User: Which surface of the target does this nanobody cover? The target is a DUF3298 domain-containing protein from the Terrabacteria group.

Target sequence: MELDDAAALRIAQQAVDRAGGNRQVHGSPRHPFSLSSTREFEIEGHPVLIRYSEVSSPAVVEVGPYVFEILPDELVKLFGP

Starting nanobody: QVQLQESGGGLVQAGGSLKLSCTASGLTLSYYALGWFRQIARKKREFVASINWSDGSTNYLDSVKGRFIISRDDAKNTLYLQMNSLKPEDTAVYYCAAVHAYFDPVKVDDYYYWGQGTQVTVSS

Co-folded model of the target and the binder:
Amino acid sequence: MELDDAAALRIAQQAVDRAGGNRQVHGSPRHPFSLSSTREFEIEGHPVLIRYSEVSSPAVVEVGPYVFEILPDELVKLFGP
Amino acid sequence: QVQLQESGGGLVQAGGSLKLSCTASGLTLSYYALGWFRQIARKKREFVASINWSDGSTNYLDSVKGRFIISRDDAKNTLYLQMNSLKPEDTAVYYCAAVHAYFDPVKVDDYYYWGQGTQVTVSS
């Protein structure tokens, strides 16, 4: 099944929810406790990757051709068809 | 699950050639750039070459330009590195890696998916 914006957003949100939700992921420090800078999921057959924020990089979630920024209250498309 | 598996490494005399392969599964490669990195001993992994799977655009480390050729076979989900005119300083463990095409394909720290590596040894 081909991903469109709505399906990609729904799948991305599920991964962020499993990681603790938008506010938790948005606010997580990358490094005082050697936490991984990424978390990996498989949702509906799609690899999904959360990248936590760095000094000059926002927290994002990748699914298929899409990349979304993780904000405290929403996901915003940064990249995709 | 995502798997990247390198093969084709070995021992070769200086001036010789090797061709490395990397098979990929679990990704739709058209969303990614794939690259080769190498690691000498305890040093950080060094970018060697990358190819954007969708459009075929490539990047190379300056010291390998003209000697190494990155390529892909979409039907086989296989990435290649043809290494010619090998020098002792090319001795390293070579890794295949993948990164979403949104990111910079020459930056080692952006790559998330990695193979286990294949040893290339170039003797003088």

Model: It covers a set of strands and an adjoining loop, with both charged and nonpolar patches. Every structure and binding effect here is a computed estimate, not a measurement. Numbering is sequential along each chain and follows no antibody scheme.

In the binder's CDR1, Tyr31 rests on the target's loop at Gly64 and Pro65. In CDR3, His100 meets target Glu62, Pro65, Val67 and Phe79 and hydrogen-bonds to the Gly64 backbone. Tyr102 covers target Val67, Leu78 and Phe79, Phe103 lies against target Arg51 and Glu62, and Asp110 makes a backbone hydrogen bond with that arginine. Tyr112 spans target Thr38, Glu40 and Leu49, hydrogen-bonding to the glutamate.

User: Each step mutates the incumbent, the best binder so far. With aspartate in place of Tyr31, arginine in place of Ala101 and leucine in place of Tyr112, does it bind less or more avidly?

Model: Far less avidly, by prediction. Two contacting rings are gone, and a charge appears at position 101, which has no steady contact in the incumbent. The variant cannot be placed reliably, so the cause stays open.

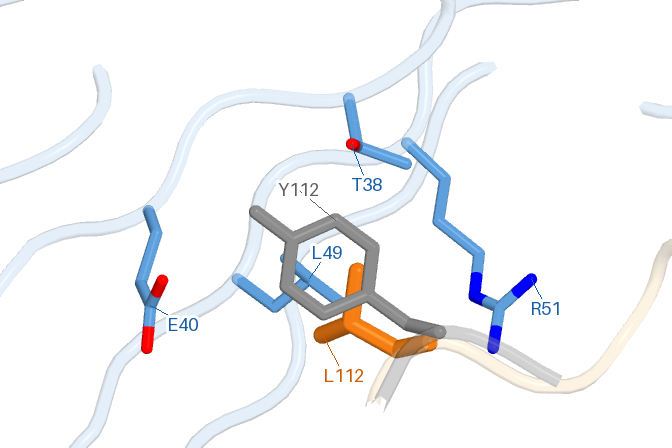
Leucine in place of Tyr112, overlaid on the earlier pose near target Thr38, Glu40 and Leu49, with the old side chain gray, the new orange and target residues blue. Dashes in these pictures mark polar contacts in a single prediction; only those that persist from model to model count as bonds in the text.

User: Do methionine in place of Tyr31 and glycine in place of both His100 and Tyr102 make a weaker or stronger partner?

Model: Much weaker, the prediction suggests, with no dependable pose. Glycine has no side chain to cover target Val67 and Phe79 and may loosen CDR3, though the methionine could also contribute.

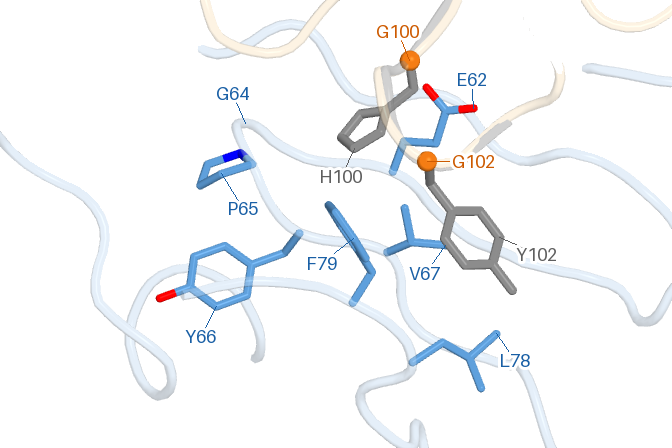
Glycine in place of His100 and Tyr102, overlaid on the earlier pose near target Gly64, Val67 and Phe79.

User: Do asparagine in place of Ala33, methionine in place of Leu34 and phenylalanine in place of Tyr112 improve recognition?

Model: No, predicted recognition worsens, and the placement is uncertain. Phenylalanine lacks the hydroxyl that bonds to target Glu40. The two CDR1 positions have no steady contact to lose, but changing them might reshape their loop.

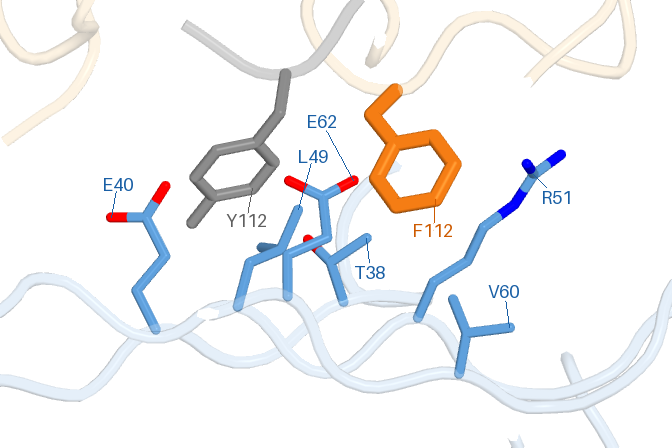
Phenylalanine in place of Tyr112, near target Thr38, Glu40 and Leu49.

User: How would you describe the impact of phenylalanine in place of Tyr31 and methionine in place of Phe103?

Model: Negative, most likely, as modelled. The binder loses a hydroxyl near the target's loop and swaps the ring against target Arg51 and Glu62 for a flexible chain. Either could matter, and no trustworthy pose emerges.

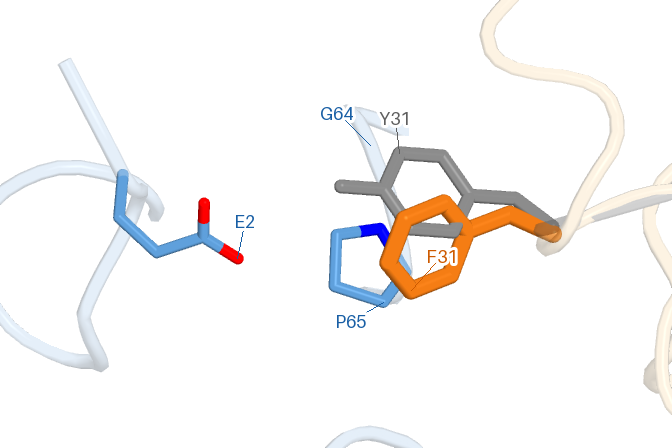
Phenylalanine in place of Tyr31, overlaid on the earlier pose near target Glu2, Gly64 and Pro65.

User: With isoleucine in place of both His100 and Tyr102, and lysine in place of Tyr112, is binding less or more avid?

Model: It is expected to be far less avid. The new contacts are unresolved, but isoleucine's side chain cannot hydrogen-bond to target Gly64, and its branched shape may fit target Val67 and Phe79 less well than the rings do. Lysine removes another contacting ring.

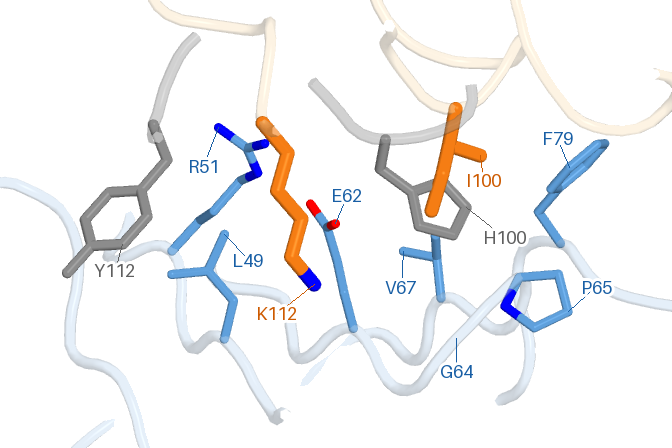
Isoleucine in place of His100 and lysine in place of Tyr112, near target Leu49, Glu62 and Val67.

User: Is the binder a weaker or stronger partner with arginine in place of Tyr31, tyrosine in place of His100 and leucine in place of Phe103?

Model: Much weaker, it appears from the prediction, which finds no settled arrangement. Tyrosine may be too large for histidine's site beside the target's loop, but all three mutations alter contacting residues, so none takes the blame alone.

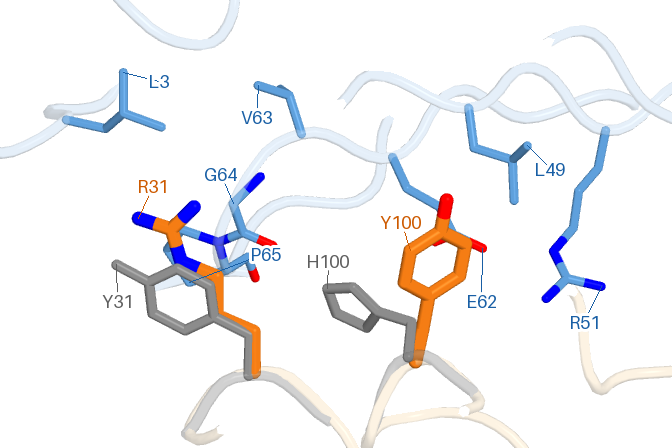
Tyrosine in place of His100 and arginine in place of Tyr31, overlaid on the earlier pose near target Glu62, Gly64 and Pro65.

User: Does recognition improve with tyrosine in place of Gly26, phenylalanine in place of Leu27 and leucine in place of Tyr102?

Model: No, computed recognition worsens sharply. Binder positions 26 and 27 only graze target Pro47 in the incumbent. Rings there may distort CDR1, or leucine may cover the nonpolar patch poorly; without a reliable pose, both are guesses.

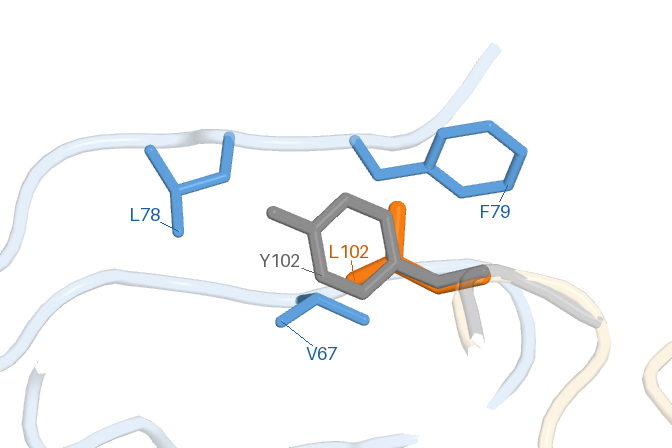
Leucine in place of Tyr102, overlaid on the earlier pose near target Val67, Leu78 and Phe79.

User: What is the impact of valine in place of Leu27, isoleucine in place of Phe103 and glutamate in place of Tyr112?

Model: Strongly negative, by prediction, with the binder's position unclear. The new glutamate might repel target Glu40, the tyrosine's hydrogen-bond partner. Isoleucine also removes the ring against target Arg51, while valine alters a marginal contact.

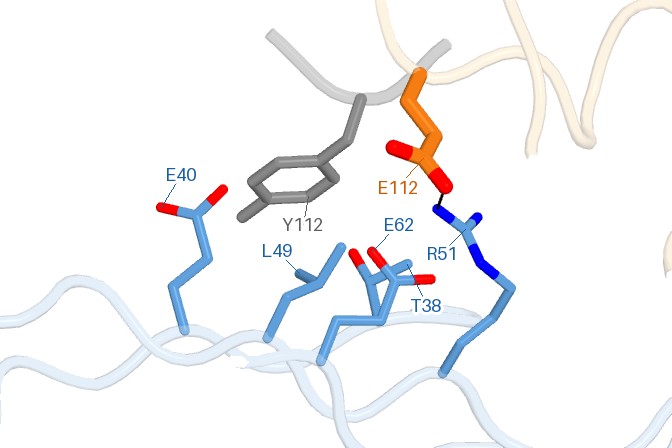
Glutamate in place of Tyr112, near target Glu40, Leu49 and Arg51.

User: With serine in place of Ala101 and alanine in place of Tyr112, does the variant bind less or more avidly?

Model: More avidly, as modelled, and it becomes the incumbent. Ser101 now brushes target Phe79. Ala112 keeps contact with target Leu49 but gives up Thr38 and Glu40, while the binder's Tyr113 gains contact with Glu40 and Leu49. A small residue may let its neighbour settle in, although the serine's share cannot be separated.

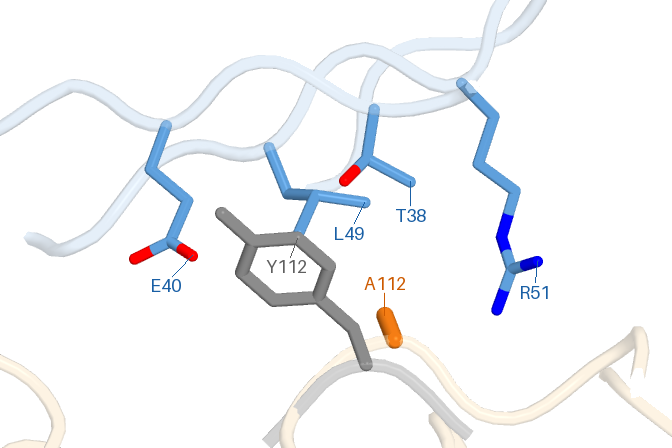
Alanine in place of Tyr112, near target Thr38, Glu40 and Leu49.

User: Do tryptophan in place of Phe103, histidine in place of Asp109 and arginine in place of Tyr113 make a weaker or stronger partner?

Model: Stronger, the prediction suggests, and all three carry forward. Trp103 still lies against target Arg51 and adds a hydrogen bond to Glu62, presumably through its ring NH. Arg113 keeps contact with target Leu49 and forms a salt bridge with Glu40. His109 loses the aspartate's faint contact with target Arg51. Pairing both glutamates plausibly explains the gain.

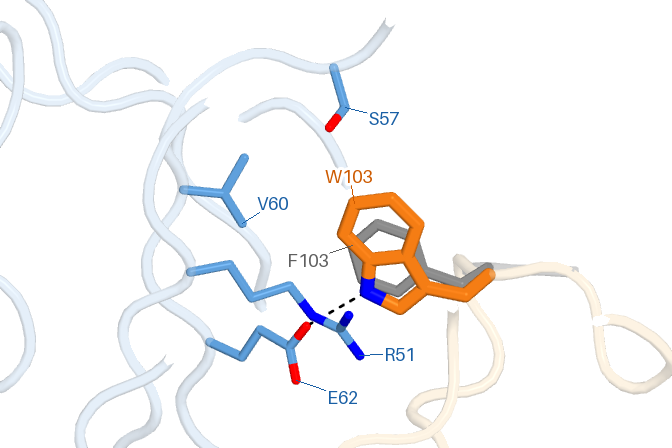
Tryptophan in place of Phe103, near target Arg51 and Glu62.

User: Do isoleucine in place of Leu27, leucine in place of Tyr31 and valine in place of Ala112 confer improved recognition?

Model: No, predicted recognition is far worse, and no clear pose remains. The incumbent's Tyr31 hydrogen-bonds to target Glu2 besides resting on the loop, and leucine's side chain cannot supply that bond. Branching near the backbone at 27 or 112 might also disturb the fit.

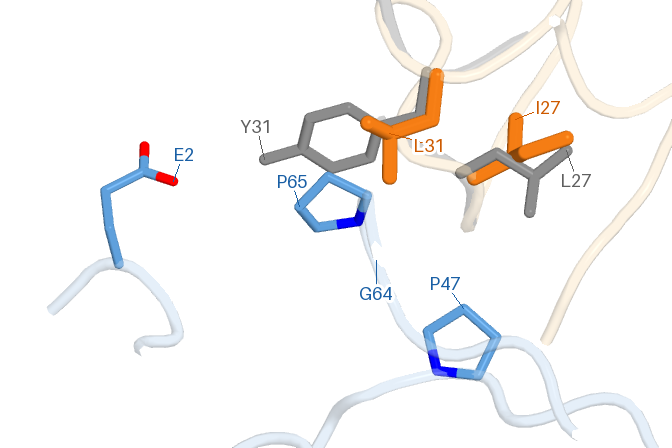
Leucine in place of Tyr31 and isoleucine in place of Leu27, overlaid on the earlier pose near target Glu2, Pro47 and Pro65.

User: How do proline in place of Ser101, phenylalanine in place of Trp103 and tyrosine in place of Arg113 affect binding?

Model: Very negatively, as computed. Both rings still contact the target, but the hydrogen bond to its Glu62 and the salt bridge with its Glu40 vanish, probably at a cost. Pro101 loses the light touch on target Phe79, and the binder's His100 shifts its hydrogen bond from the backbone of target Gly64 to that of Pro65.

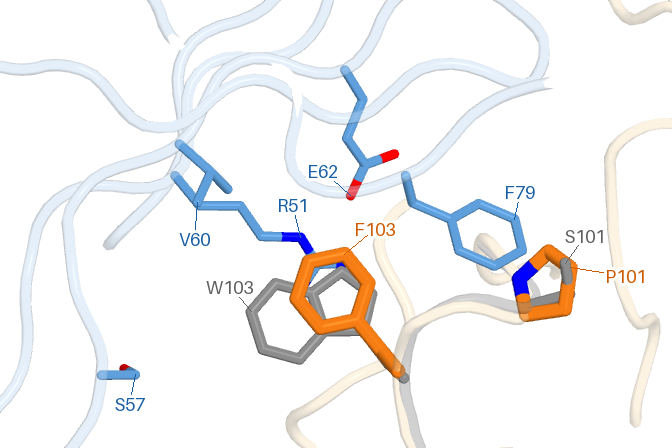
Phenylalanine in place of Trp103 and proline in place of Ser101, near target Arg51, Glu62 and Phe79.

User: Is binding less or more avid with asparagine in place of Tyr31, phenylalanine in place of Trp103 and tyrosine in place of Arg113?

Model: Far less avid, by prediction. Asn31 still touches target Gly64 and Pro65, and both rings stay in contact, yet the polar links to target Glu2, Glu62 and Glu40 all disappear. Covering the same surface seems not to be enough.

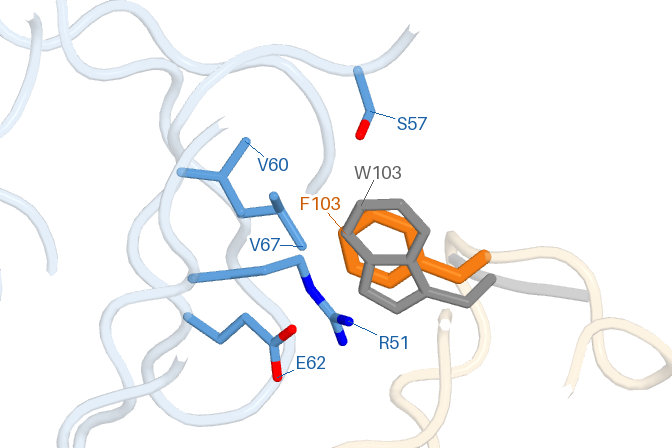
Phenylalanine in place of Trp103, near target Arg51, Val60 and Glu62.

User: Is a variant with phenylalanine in place of both Trp103 and Ala112, and tyrosine in place of Arg113, a weaker or stronger partner?

Model: Much weaker, as modelled, and it cannot be positioned with confidence. It gives up the side chains that bond to target Glu62 and Glu40, and adjacent rings at 112 and 113 may compete for room near target Leu49.

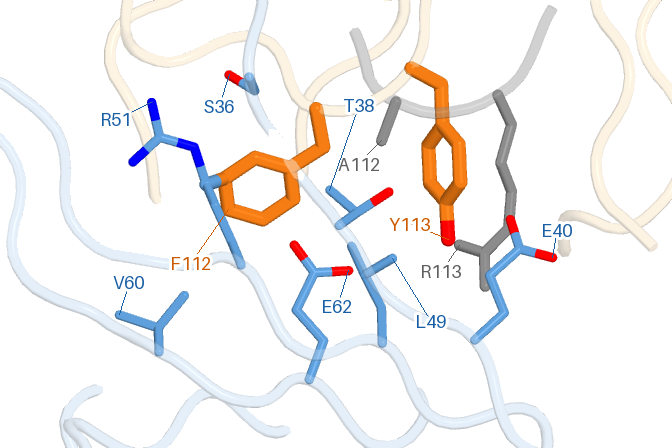
Phenylalanine in place of Ala112 and tyrosine in place of Arg113, near target Glu40, Leu49 and Arg51.

User: Does recognition improve with alanine in place of Ser101 and phenylalanine in place of both Trp103 and Ala112?

Model: No, expected recognition falls steeply, even with Arg113 retained. Phe103 touches target Arg51 without bonding to Glu62, and Ala101 loses the slight contact with target Phe79. Phe112 meets target Leu49 just as alanine does, so the contacts reveal no penalty for its bulk.

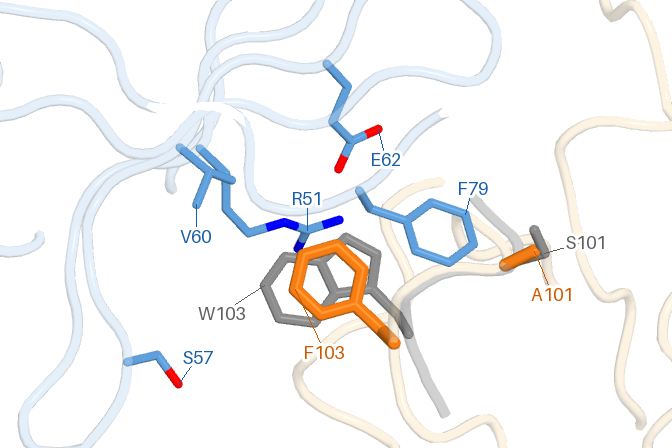
Phenylalanine in place of Trp103 and alanine in place of Ser101, near target Arg51, Glu62 and Phe79.

User: How would you describe the impact of leucine in place of both Ala112 and Arg113?

Model: Strongly negative, the prediction indicates, even with Trp103 retained. Leu113 touches target Leu49 but cannot form the salt bridge. Leu112 moves from target Leu49 to Arg51, and the binder's framework Val2 meets target Glu40. Both the lost charge and a shifted fit may contribute.

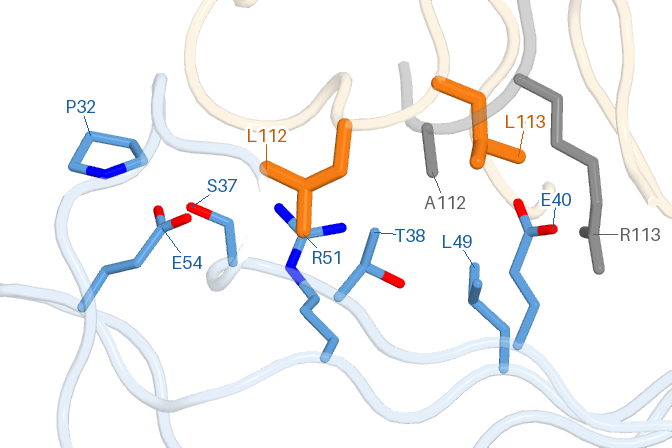
Leucine in place of Ala112 and Arg113, near target Glu40, Leu49 and Arg51.

User: Which design is best overall?

Model: The incumbent carrying Ser101, Trp103, His109, Ala112 and Arg113. It is predicted to bind far better than the start, with moderate confidence in its interface.

Final sequence: QVQLQESGGGLVQAGGSLKLSCTASGLTLSYYALGWFRQIARKKREFVASINWSDGSTNYLDSVKGRFIISRDDAKNTLYLQMNSLKPEDTAVYYCAAVHSYWDPVKVHDYARWGQGTQVTVSS

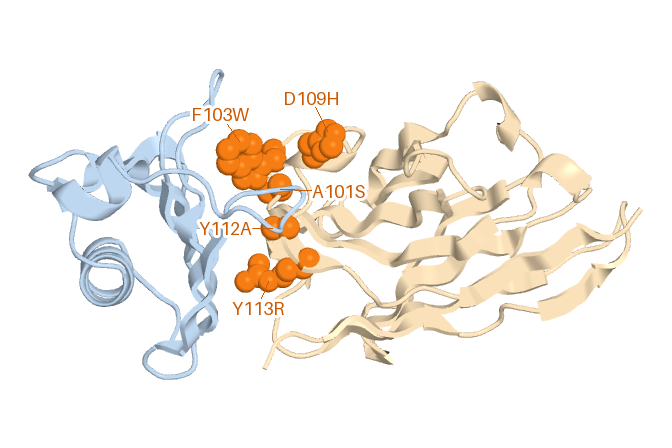
The whole final complex, with the target pale blue, the binder pale orange and side chains that differ from the start as orange spheres.

User: What does this target want from a binder?

Model: The predictions favor rings over its loop and nonpolar patch: binder Tyr31 on target Gly64 and Pro65, and binder His100 and Tyr102 on target Val67 and Phe79, with the histidine bonding to the loop's backbone. They also favor partners for the target's glutamates: Tyr31 for Glu2, Trp103 for Glu62 and positively charged Arg113 for Glu40. Target Arg51 takes the tryptophan's ring and a backbone hydrogen bond with binder Asp110, while a small alanine at binder position 112 suits target Leu49.

They disfavor stripping those rings, enlarging Ala112, or trading the glutamates' partners for side chains that merely touch the surface. Since every step combines mutations, each single-position preference remains an inference.